# A nanobody against a STAS domain-containing protein

The starting design is a nanobody that lies across a strand and an adjoining helix of a STAS domain-containing protein from an Anaerolineales bacterium. All structures and outcomes here are computed, and none has been tested experimentally.

Target: MPDETNSRVIWHDDGYIEMTFFGLQSAERLAELIAQAKDMAAAQEQHVNLLIDARRGRVGRDARSFSQMLSVGWVKNLRHVIILISADPLNTEGARESGLIISVLTAALRLRPIYESDETAARTLAASQ

Starting design: EVQLVESGGGLVQAGGSLRLSCAASGFTISDYNAYWYRQAPGKEREWVAAITYQGLRGYADSVKGRFTISRDNSKNTVYLQMNSLKPEDTAVYYCNVNKWRNFLTLDSYWGQGTQVTVSS

Modelled complex:
Amino acid sequence: MPDETNSRVIWHDDGYIEMTFFGLQSAERLAELIAQAKDMAAAQEQHVNLLIDARRGRVGRDARSFSQMLSVGWVKNLRHVIILISADPLNTEGARESGLIISVLTAALRLRPIYESDETAARTLAASQ
Amino acid sequence: EVQLVESGGGLVQAGGSLRLSCAASGFTISDYNAYWYRQAPGKEREWVAAITYQGLRGYADSVKGRFTISRDNSKNTVYLQMNSLKPEDTAVYYCNVNKWRNFLTLDSYWGQGTQVTVSS
Repeated sequence: MPDETNSRVIWHDDGYIEMTFFGLQSAERLAELIAQAKDMAAAQEQHVNLLIDARRGRVGRDARSFSQMLSVGWVKNLRHVIILISADPLNTEGARESGLIISVLTAALRLRPIYESDETAARTLAASQ
Repeated sequence: EVQLVESGGGLVQAGGSLRLSCAASGFTISDYNAYWYRQAPGKEREWVAAITYQGLRGYADSVKGRFTISRDNSKNTVYLQMNSLKPEDTAVYYCNVNKWRNFLTLDSYWGQGTQVTVSS
């Protein structure tokens, strides 16, 4: 069952962090997931890549407090941010809602993300150094 | 008049090498991620290699160590160096470039493809 409890942050031994979002994210849940990703990144001595899969996630309007997201801050050792997006985002309502998660997350990153619609390519790029 | 044109395909013996080129005209490729895909008859198109606008490179497992993707932004061209070719590499190879201006707006171009045939 795809809901926000399936959303997760995973460390891959290939050297990257994967954030995956499912369903409607509360502000509290989003902050928890961001904190987990930050802790994983801070534990590494070298730069790490971040893969964000928001294709199946949404953010509620009340959860979009911009000031809360800015207070999170990201660690300095992120190198590349790859965002896995739907190949046809204009034809689905979910694609627009996924875009809102992407907008919230990227506001704090201060890095230009690499958007990718091919999942195999995205995961391979994330694992590359 | 926007075009993406592959070249460099042909017939080669197993173990040989080919270099594919993908030349863009009518637009500047430097902000685009670039990809090579291939499709054998009766098969689904499969991803082969990618190079991002930042220079990060990735390869499918079946070609790692044998193929190298590269780009030359001054020539508006992407390359695929294919070494140690196998009959299984026989396919039409397609060049694709993508630029997401944001999460909703995709600028994407595909070439017409170039045939690679590897004989045993």

Numbering runs sequentially along each chain, not by an antibody scheme. The binder's Asn33, Tyr35 and Tyr37 hydrogen-bond to the target's Tyr115 backbone, Glu116 and Asp118, respectively, and framework Trp47 rests on the target helix at Thr120, Ala121 and Thr124. CDR2 covers target His80, Arg112, Ile114 and Leu125, while CDR3 reaches toward target Ile85, Gly99 and Ile102. Each candidate is made from, and compared with, the best design so far, the incumbent. Substitutions are always in the binder.

## CDR2 and CDR3

Under Leu56→Thr and Gly58→Val, predicted binding is worse. Leu56 lies against target His80, Leu125 and Ser128, while Gly58 only grazes the target helix. The pair shortens one side chain and adds another nearby, but the candidate cannot be placed reliably, so its contacts offer no explanation.

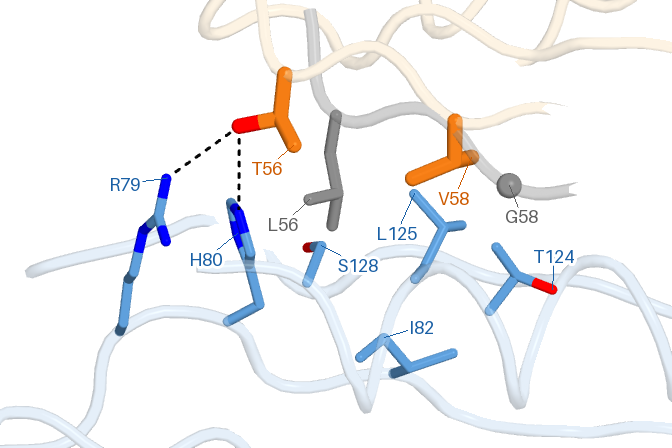
Leu56→Thr and Gly58→Val near target His80, Thr124, Leu125 and Ser128, with old side chains gray, new ones orange and target residues blue. The close-ups each come from a single predicted structure, whose polar contacts are dashed; the discussion ignores those that don't recur across predictions.

Following Gly58→Ser and Leu104→Asn, the binder is expected to bind far less tightly. Serine puts a hydroxyl near target Leu125, where it may lack a partner, and Leu104 has no steady contact to lose. With the pose uncertain, neither can be singled out.

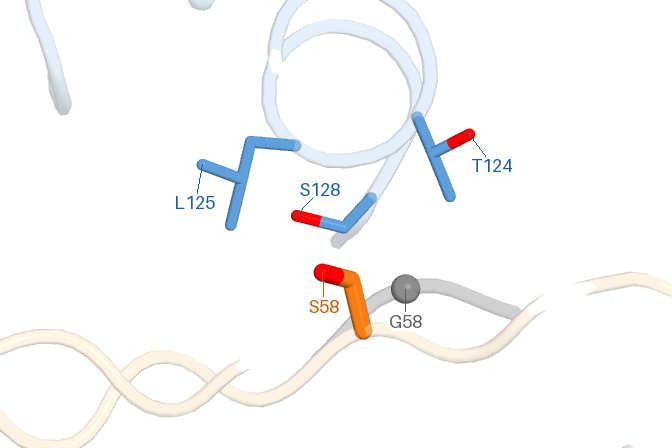
Gly58→Ser beside target Thr124, Leu125 and Ser128.

The Gln54→Leu, Phe103→Tyr candidate shows poorer predicted binding. Leucine cannot make Gln54's hydrogen bond to target His80, and tyrosine adds a hydroxyl to a ring that sits against target Gly99 and Ile102. No dependable pose shows whether either change matters.

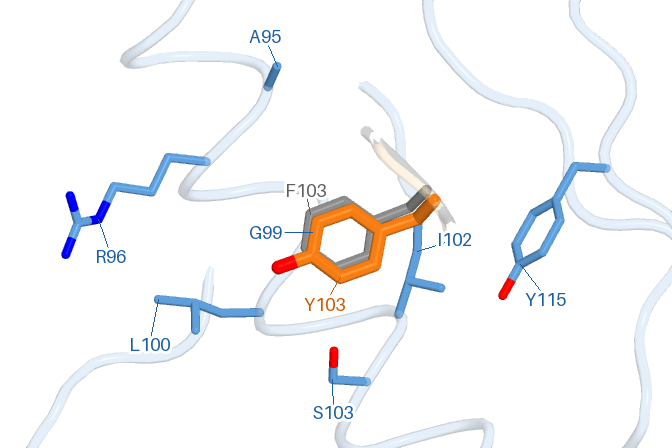
Phe103→Tyr near target Gly99, Ile102 and Ser103.

With Thr52→Trp and Trp100→Ser, modelled binding is worse. Thr52 fits against target Ile114 and Leu125, where an indole may be too large. Serine, meanwhile, gives up the ring that covers target Ile85, Pro89 and Tyr115. Both explanations are inferences, since the placement is unresolved.

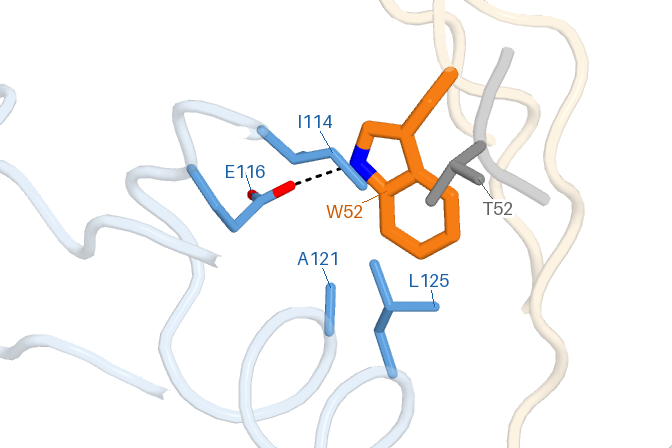
Thr52→Trp near target Ile114, Glu116 and Leu125.

## Along the target's 112–116 stretch

Following Tyr35→Ile and Thr52→Arg, predicted affinity falls sharply, and the pose is again uncertain. Isoleucine cannot replace Tyr35's hydrogen bond to target Glu116, and arginine brings a long, charged side chain to the nonpolar surface of target Ile114 and Leu125.

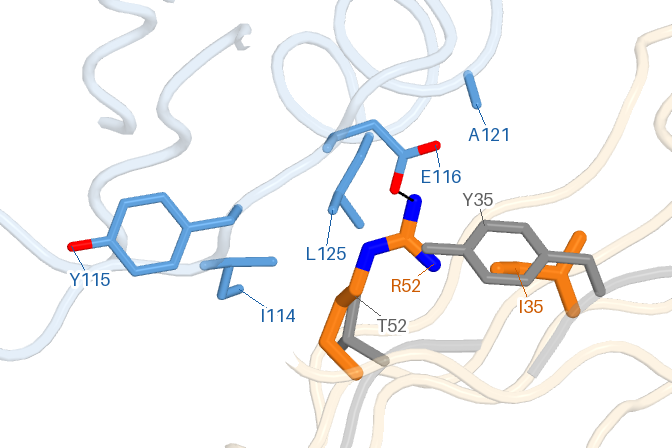
Tyr35→Ile and Thr52→Arg near target Ile114, Glu116 and Leu125.

The candidate with Tyr35→Met, Tyr53→Trp and Gly58→Asp shows much poorer computed binding. It removes the hydroxyl that binds target Glu116, replaces the tyrosine that hydrogen-bonds to target Arg112, and sets a charge near target Leu125. Any of these could contribute, and no clear pose separates them.

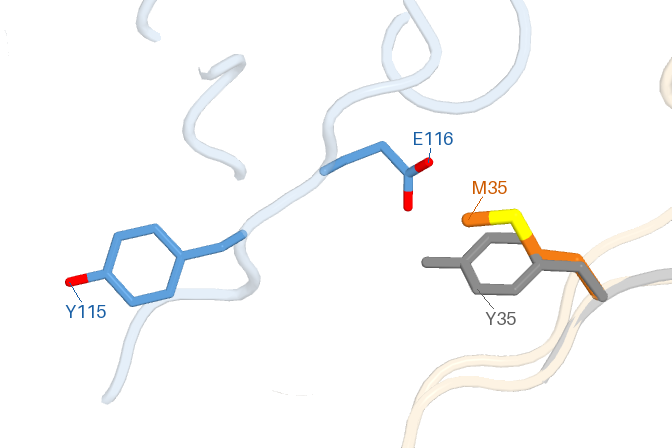
Tyr35→Met beside target Tyr115 and Glu116, with the variant laid onto the earlier design's pose.

Under Gly58→Phe and Leu104→Gln, predicted binding is far worse. Even glycine brushes target Thr124, Leu125 and Ser128, so a phenyl ring may not fit. The pose is unreliable, though, and an indirect effect of glutamine on CDR3 remains possible.

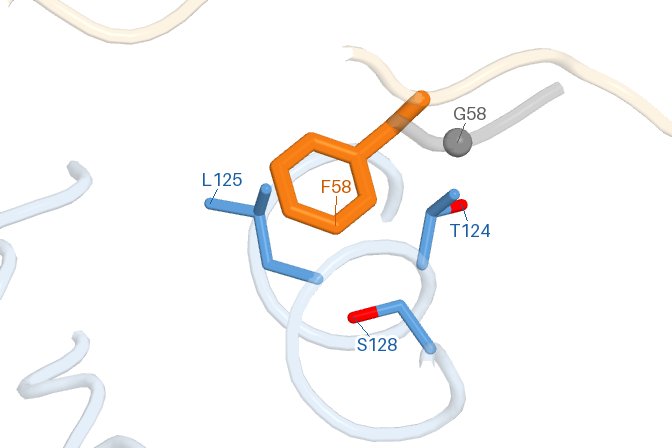
Gly58→Phe beside target Thr124, Leu125 and Ser128.

Following Gln54→Ser and Leu104→Met, the binder is predicted to bind about as tightly as the incumbent. Ser54 loses the hydrogen bond to target His80 and only skims that residue and Ile114, while Met104 brushes target Pro89 and Ala95. Binder Asp31 gains a salt bridge to target Arg112, which may offset the loss. The starting design stays the incumbent.

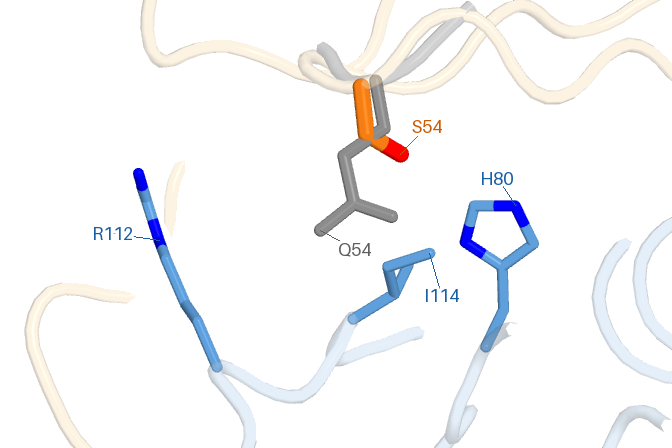
Gln54→Ser near target His80, Arg112 and Ile114.

The Asp31→Gly, Tyr35→Phe candidate shows weaker predicted binding and no settled pose. Asp31 has no steady contact in the incumbent. Phenylalanine keeps Tyr35's ring but drops its hydroxyl, which suggests that target Glu116 needs a hydrogen-bond donor, although the accompanying glycine clouds the comparison.

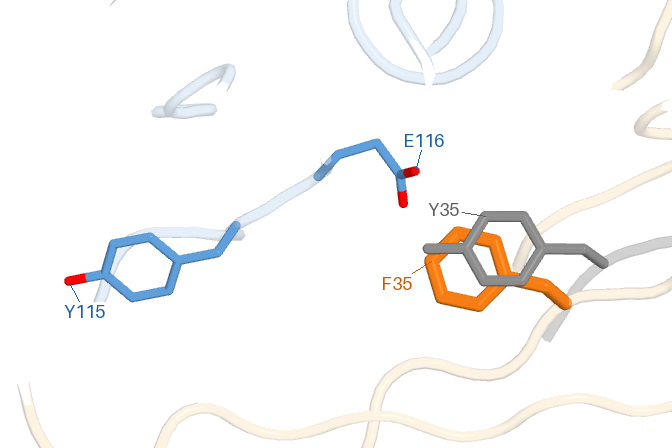
Tyr35→Phe beside target Tyr115 and Glu116.

## The side-chain packing of the loops

Under Thr52→Ile and Leu56→Ile, modelled binding is much worse. Both positions touch target Leu125, so isoleucine looks chemically reasonable. Extra bulk at 52 or altered branching at 56 might spoil the fit, but the model is too uncertain to say.

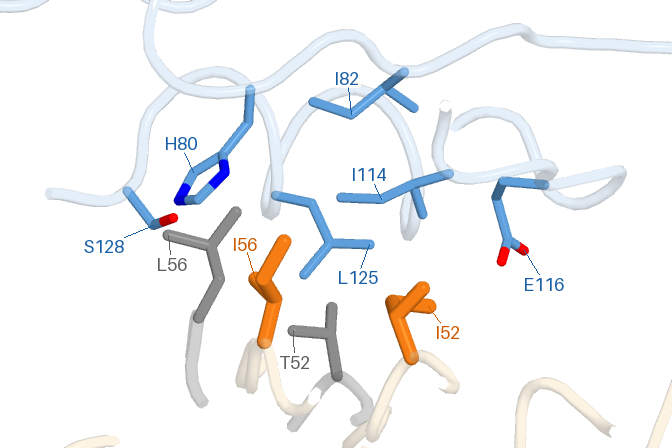
Thr52→Ile and Leu56→Ile near target His80, Ile114 and Leu125.

Following Asp31→Tyr and Gln54→Phe, the binder is expected to bind less tightly. Tyrosine removes a potential charge partner for target Arg112, and phenylalanine puts a rigid ring where glutamine meets target His80 and Ile114. The new contacts cannot be assigned.

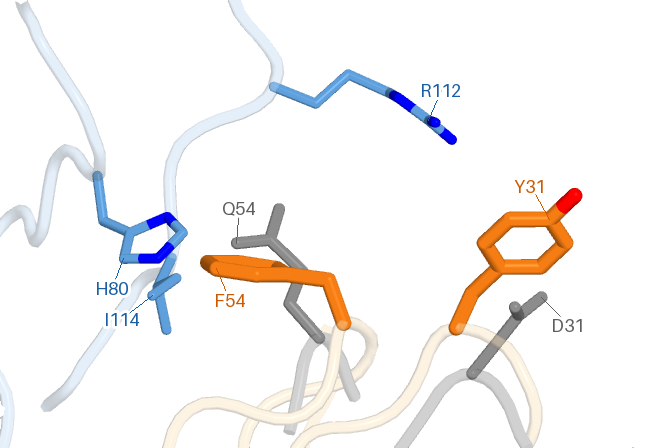
Asp31→Tyr and Gln54→Phe near target His80, Arg112 and Ile114.

The Phe103→Leu, Leu104→Phe candidate shows poorer predicted binding. The swap moves the ring from a position touching target Gly99 and Ile102 to one with no steady contact. Composition is unchanged, but without a trustworthy pose the cause of the loss stays open.

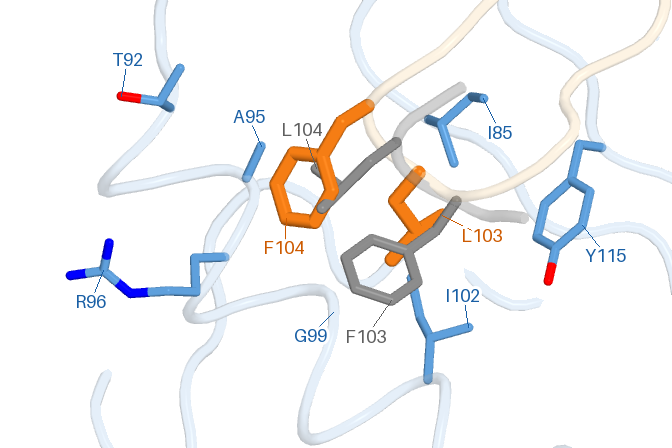
Phe103→Leu and Leu104→Phe near target Ala95, Gly99 and Ile102.

Under Tyr53→Ile and Leu56→Val, computed binding is worse. Isoleucine lacks the hydroxyl and ring with which Tyr53 engages target Arg112, and valine has less reach than leucine toward target His80 and Leu125. The docking is too ambiguous to apportion the effect.

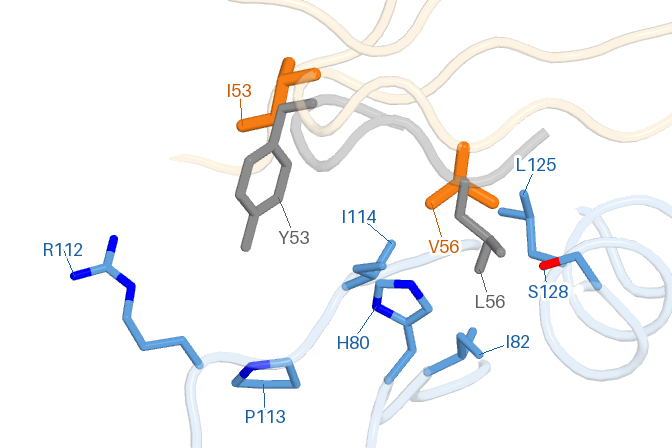
Tyr53→Ile and Leu56→Val near target His80, Arg112, Ile114 and Leu125.

Following Trp100→Asn and Phe103→Met, predicted affinity drops. CDR3 loses the rings that cover target Ile85, Tyr115, Gly99 and Ile102, and no firm pose emerges. As with serine earlier, a small polar residue at 100 may leave too little surface to bury.

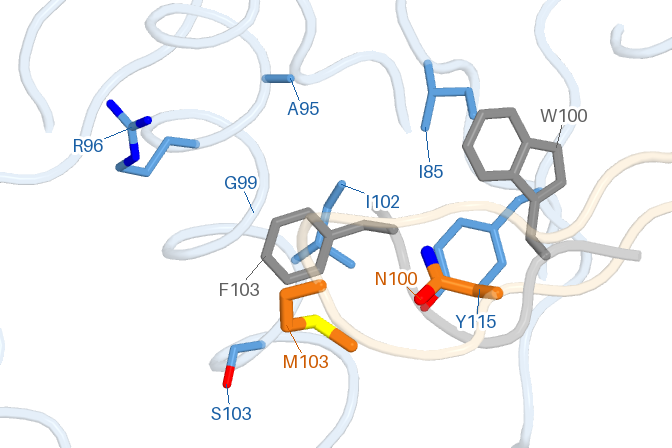
Trp100→Asn and Phe103→Met near target Ile85, Gly99, Ile102 and Tyr115.

The candidate with Tyr35→Phe, Thr52→Val and Phe103→Asp shows weaker modelled binding. Target Glu116 again loses its donor, position 52 loses a hydroxyl while keeping its shape, and a carboxylate replaces the ring beside target Ile102. The pose is indeterminate, so these remain only suspects.

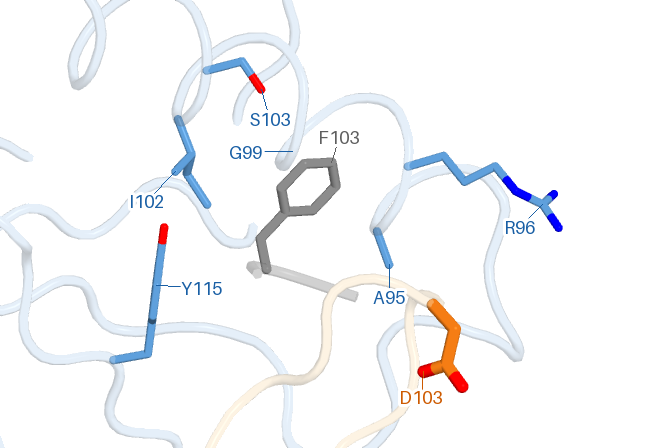
Phe103→Asp near target Gly99, Ile102 and Ser103, with the variant laid onto the earlier design's pose.

## Target Glu116, Leu125 and His80

Under Tyr35→Asn and Gly58→Val, predicted binding is far better, and this candidate becomes the incumbent. Asn35 keeps the hydrogen bond to target Glu116 with a shorter side chain, and Val58 nestles against target Thr124 and Leu125, which glycine only grazed. The pose shifts: binder Trp47 reaches target Asp118, and Trp100 leaves target Ile85 for Gly99 and Ile102. Binder Thr52 loses target Leu125, and Arg57 loses its backbone hydrogen bond to target Ser128.

Val58 also appeared in the first candidate, which fared worse, so it is not sufficient in every setting. Perhaps the shorter residue at 35 lets the binder settle where valine fits, but neither substitution is tested alone.

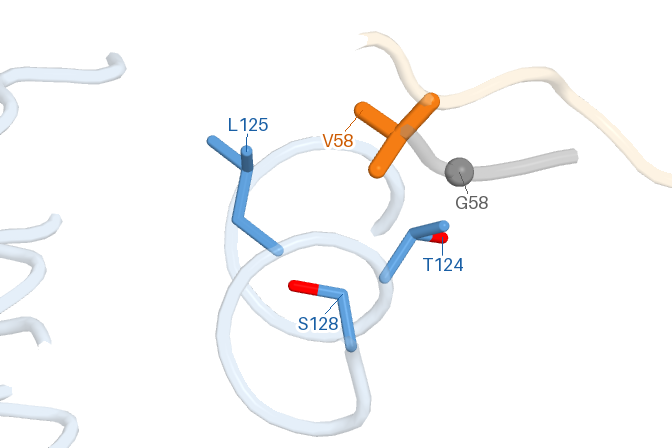
Gly58→Val beside target Thr124, Leu125 and Ser128.

Following Leu56→Thr and Lys99→His, the binder is predicted to bind more tightly still, and both substitutions carry forward. Thr56 trades leucine's contacts with target His80, Leu125 and Ser128 for a hydrogen bond to His80. His99 has no steady contact, whereas lysine brushed target Arg112. Binder Asp31 now forms a salt bridge with that arginine, possibly helped by the removal of a nearby positive charge, and binder Asn33 and Tyr53 close onto target Ile114. Thr56 with Val58 fared worse on the starting design, so their value seems to depend on the surrounding residues.

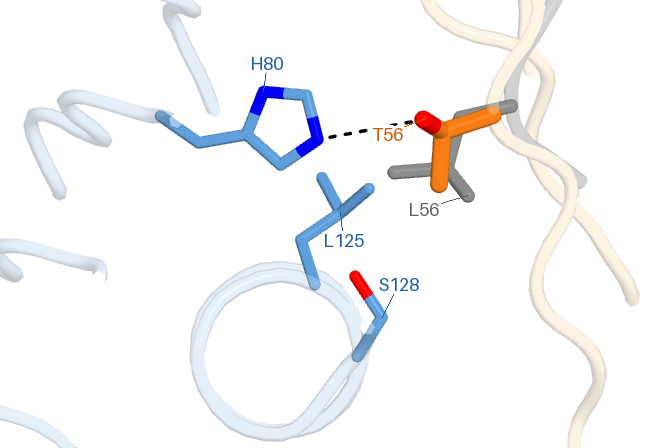
Leu56→Thr near target His80, Leu125 and Ser128.

The candidate with Gln54→Ile, Gly55→Asp and Phe103→Ser shows better predicted binding and replaces the incumbent. Ile54 stays against target His80 without glutamine's hydrogen bond, and binder Thr52 now touches that histidine too. Asp55 has no steady partner. Ser103 only grazes target Leu100, where phenylalanine had lain against target Leu100 and Ser103. These contacts do not readily explain the gain, and no one substitution can take the credit.

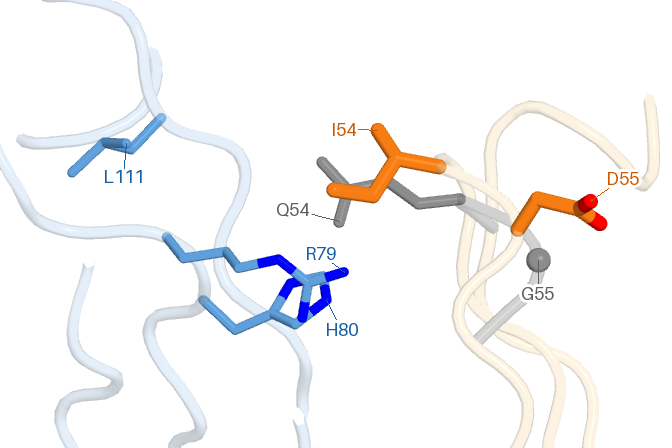
Gln54→Ile and Gly55→Asp near target Arg79, His80 and Leu111.

## What the target wants

That last candidate is the best overall, with a confidently modelled interface and far better predicted binding than the start. It carries Tyr35→Asn, Gln54→Ile, Gly55→Asp, Leu56→Thr, Gly58→Val, Lys99→His and Phe103→Ser.

Final design: EVQLVESGGGLVQAGGSLRLSCAASGFTISDYNANWYRQAPGKEREWVAAITYIDTRVYADSVKGRFTISRDNSKNTVYLQMNSLKPEDTAVYYCNVNHWRNSLTLDSYWGQGTQVTVSS

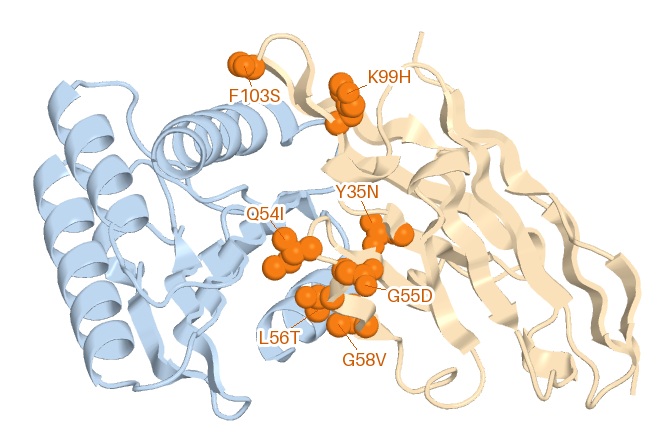
The whole final complex, with the target pale blue, the binder pale orange and the side chains that differ from the start as orange spheres.

The predictions favor a short hydrogen-bond donor at binder position 35, facing target Glu116, together with a compact hydrophobic residue at 58 against target Thr124 and Leu125. Framework Trp47 lies along the same target helix, and Tyr37 meets target Asp118. Around target His80, the favored arrangement is packing from binder Thr52 and Ile54, with the small polar Thr56 hydrogen-bonding to target Arg79 and His80.

Target Arg112 suits an acid at binder position 31 and an aromatic ring at 53, which also helps cover target Ile114. In CDR3, binder Asn98 hydrogen-bonds to the target's Tyr115 backbone, Leu106 rests on target Ile85 and Tyr115, and Trp100 lies against target Gly99 and Ser103. Binder position 103 needs no ring in this arrangement.

The predictions disfavor nonpolar residues at binder position 35, polar, charged or aromatic ones at 58, small polar ones at 100, and replacing Thr52 or Tyr53. Every candidate changes several residues at once, so these preferences are best read as features of a combination, to be rechecked whenever the pose shifts.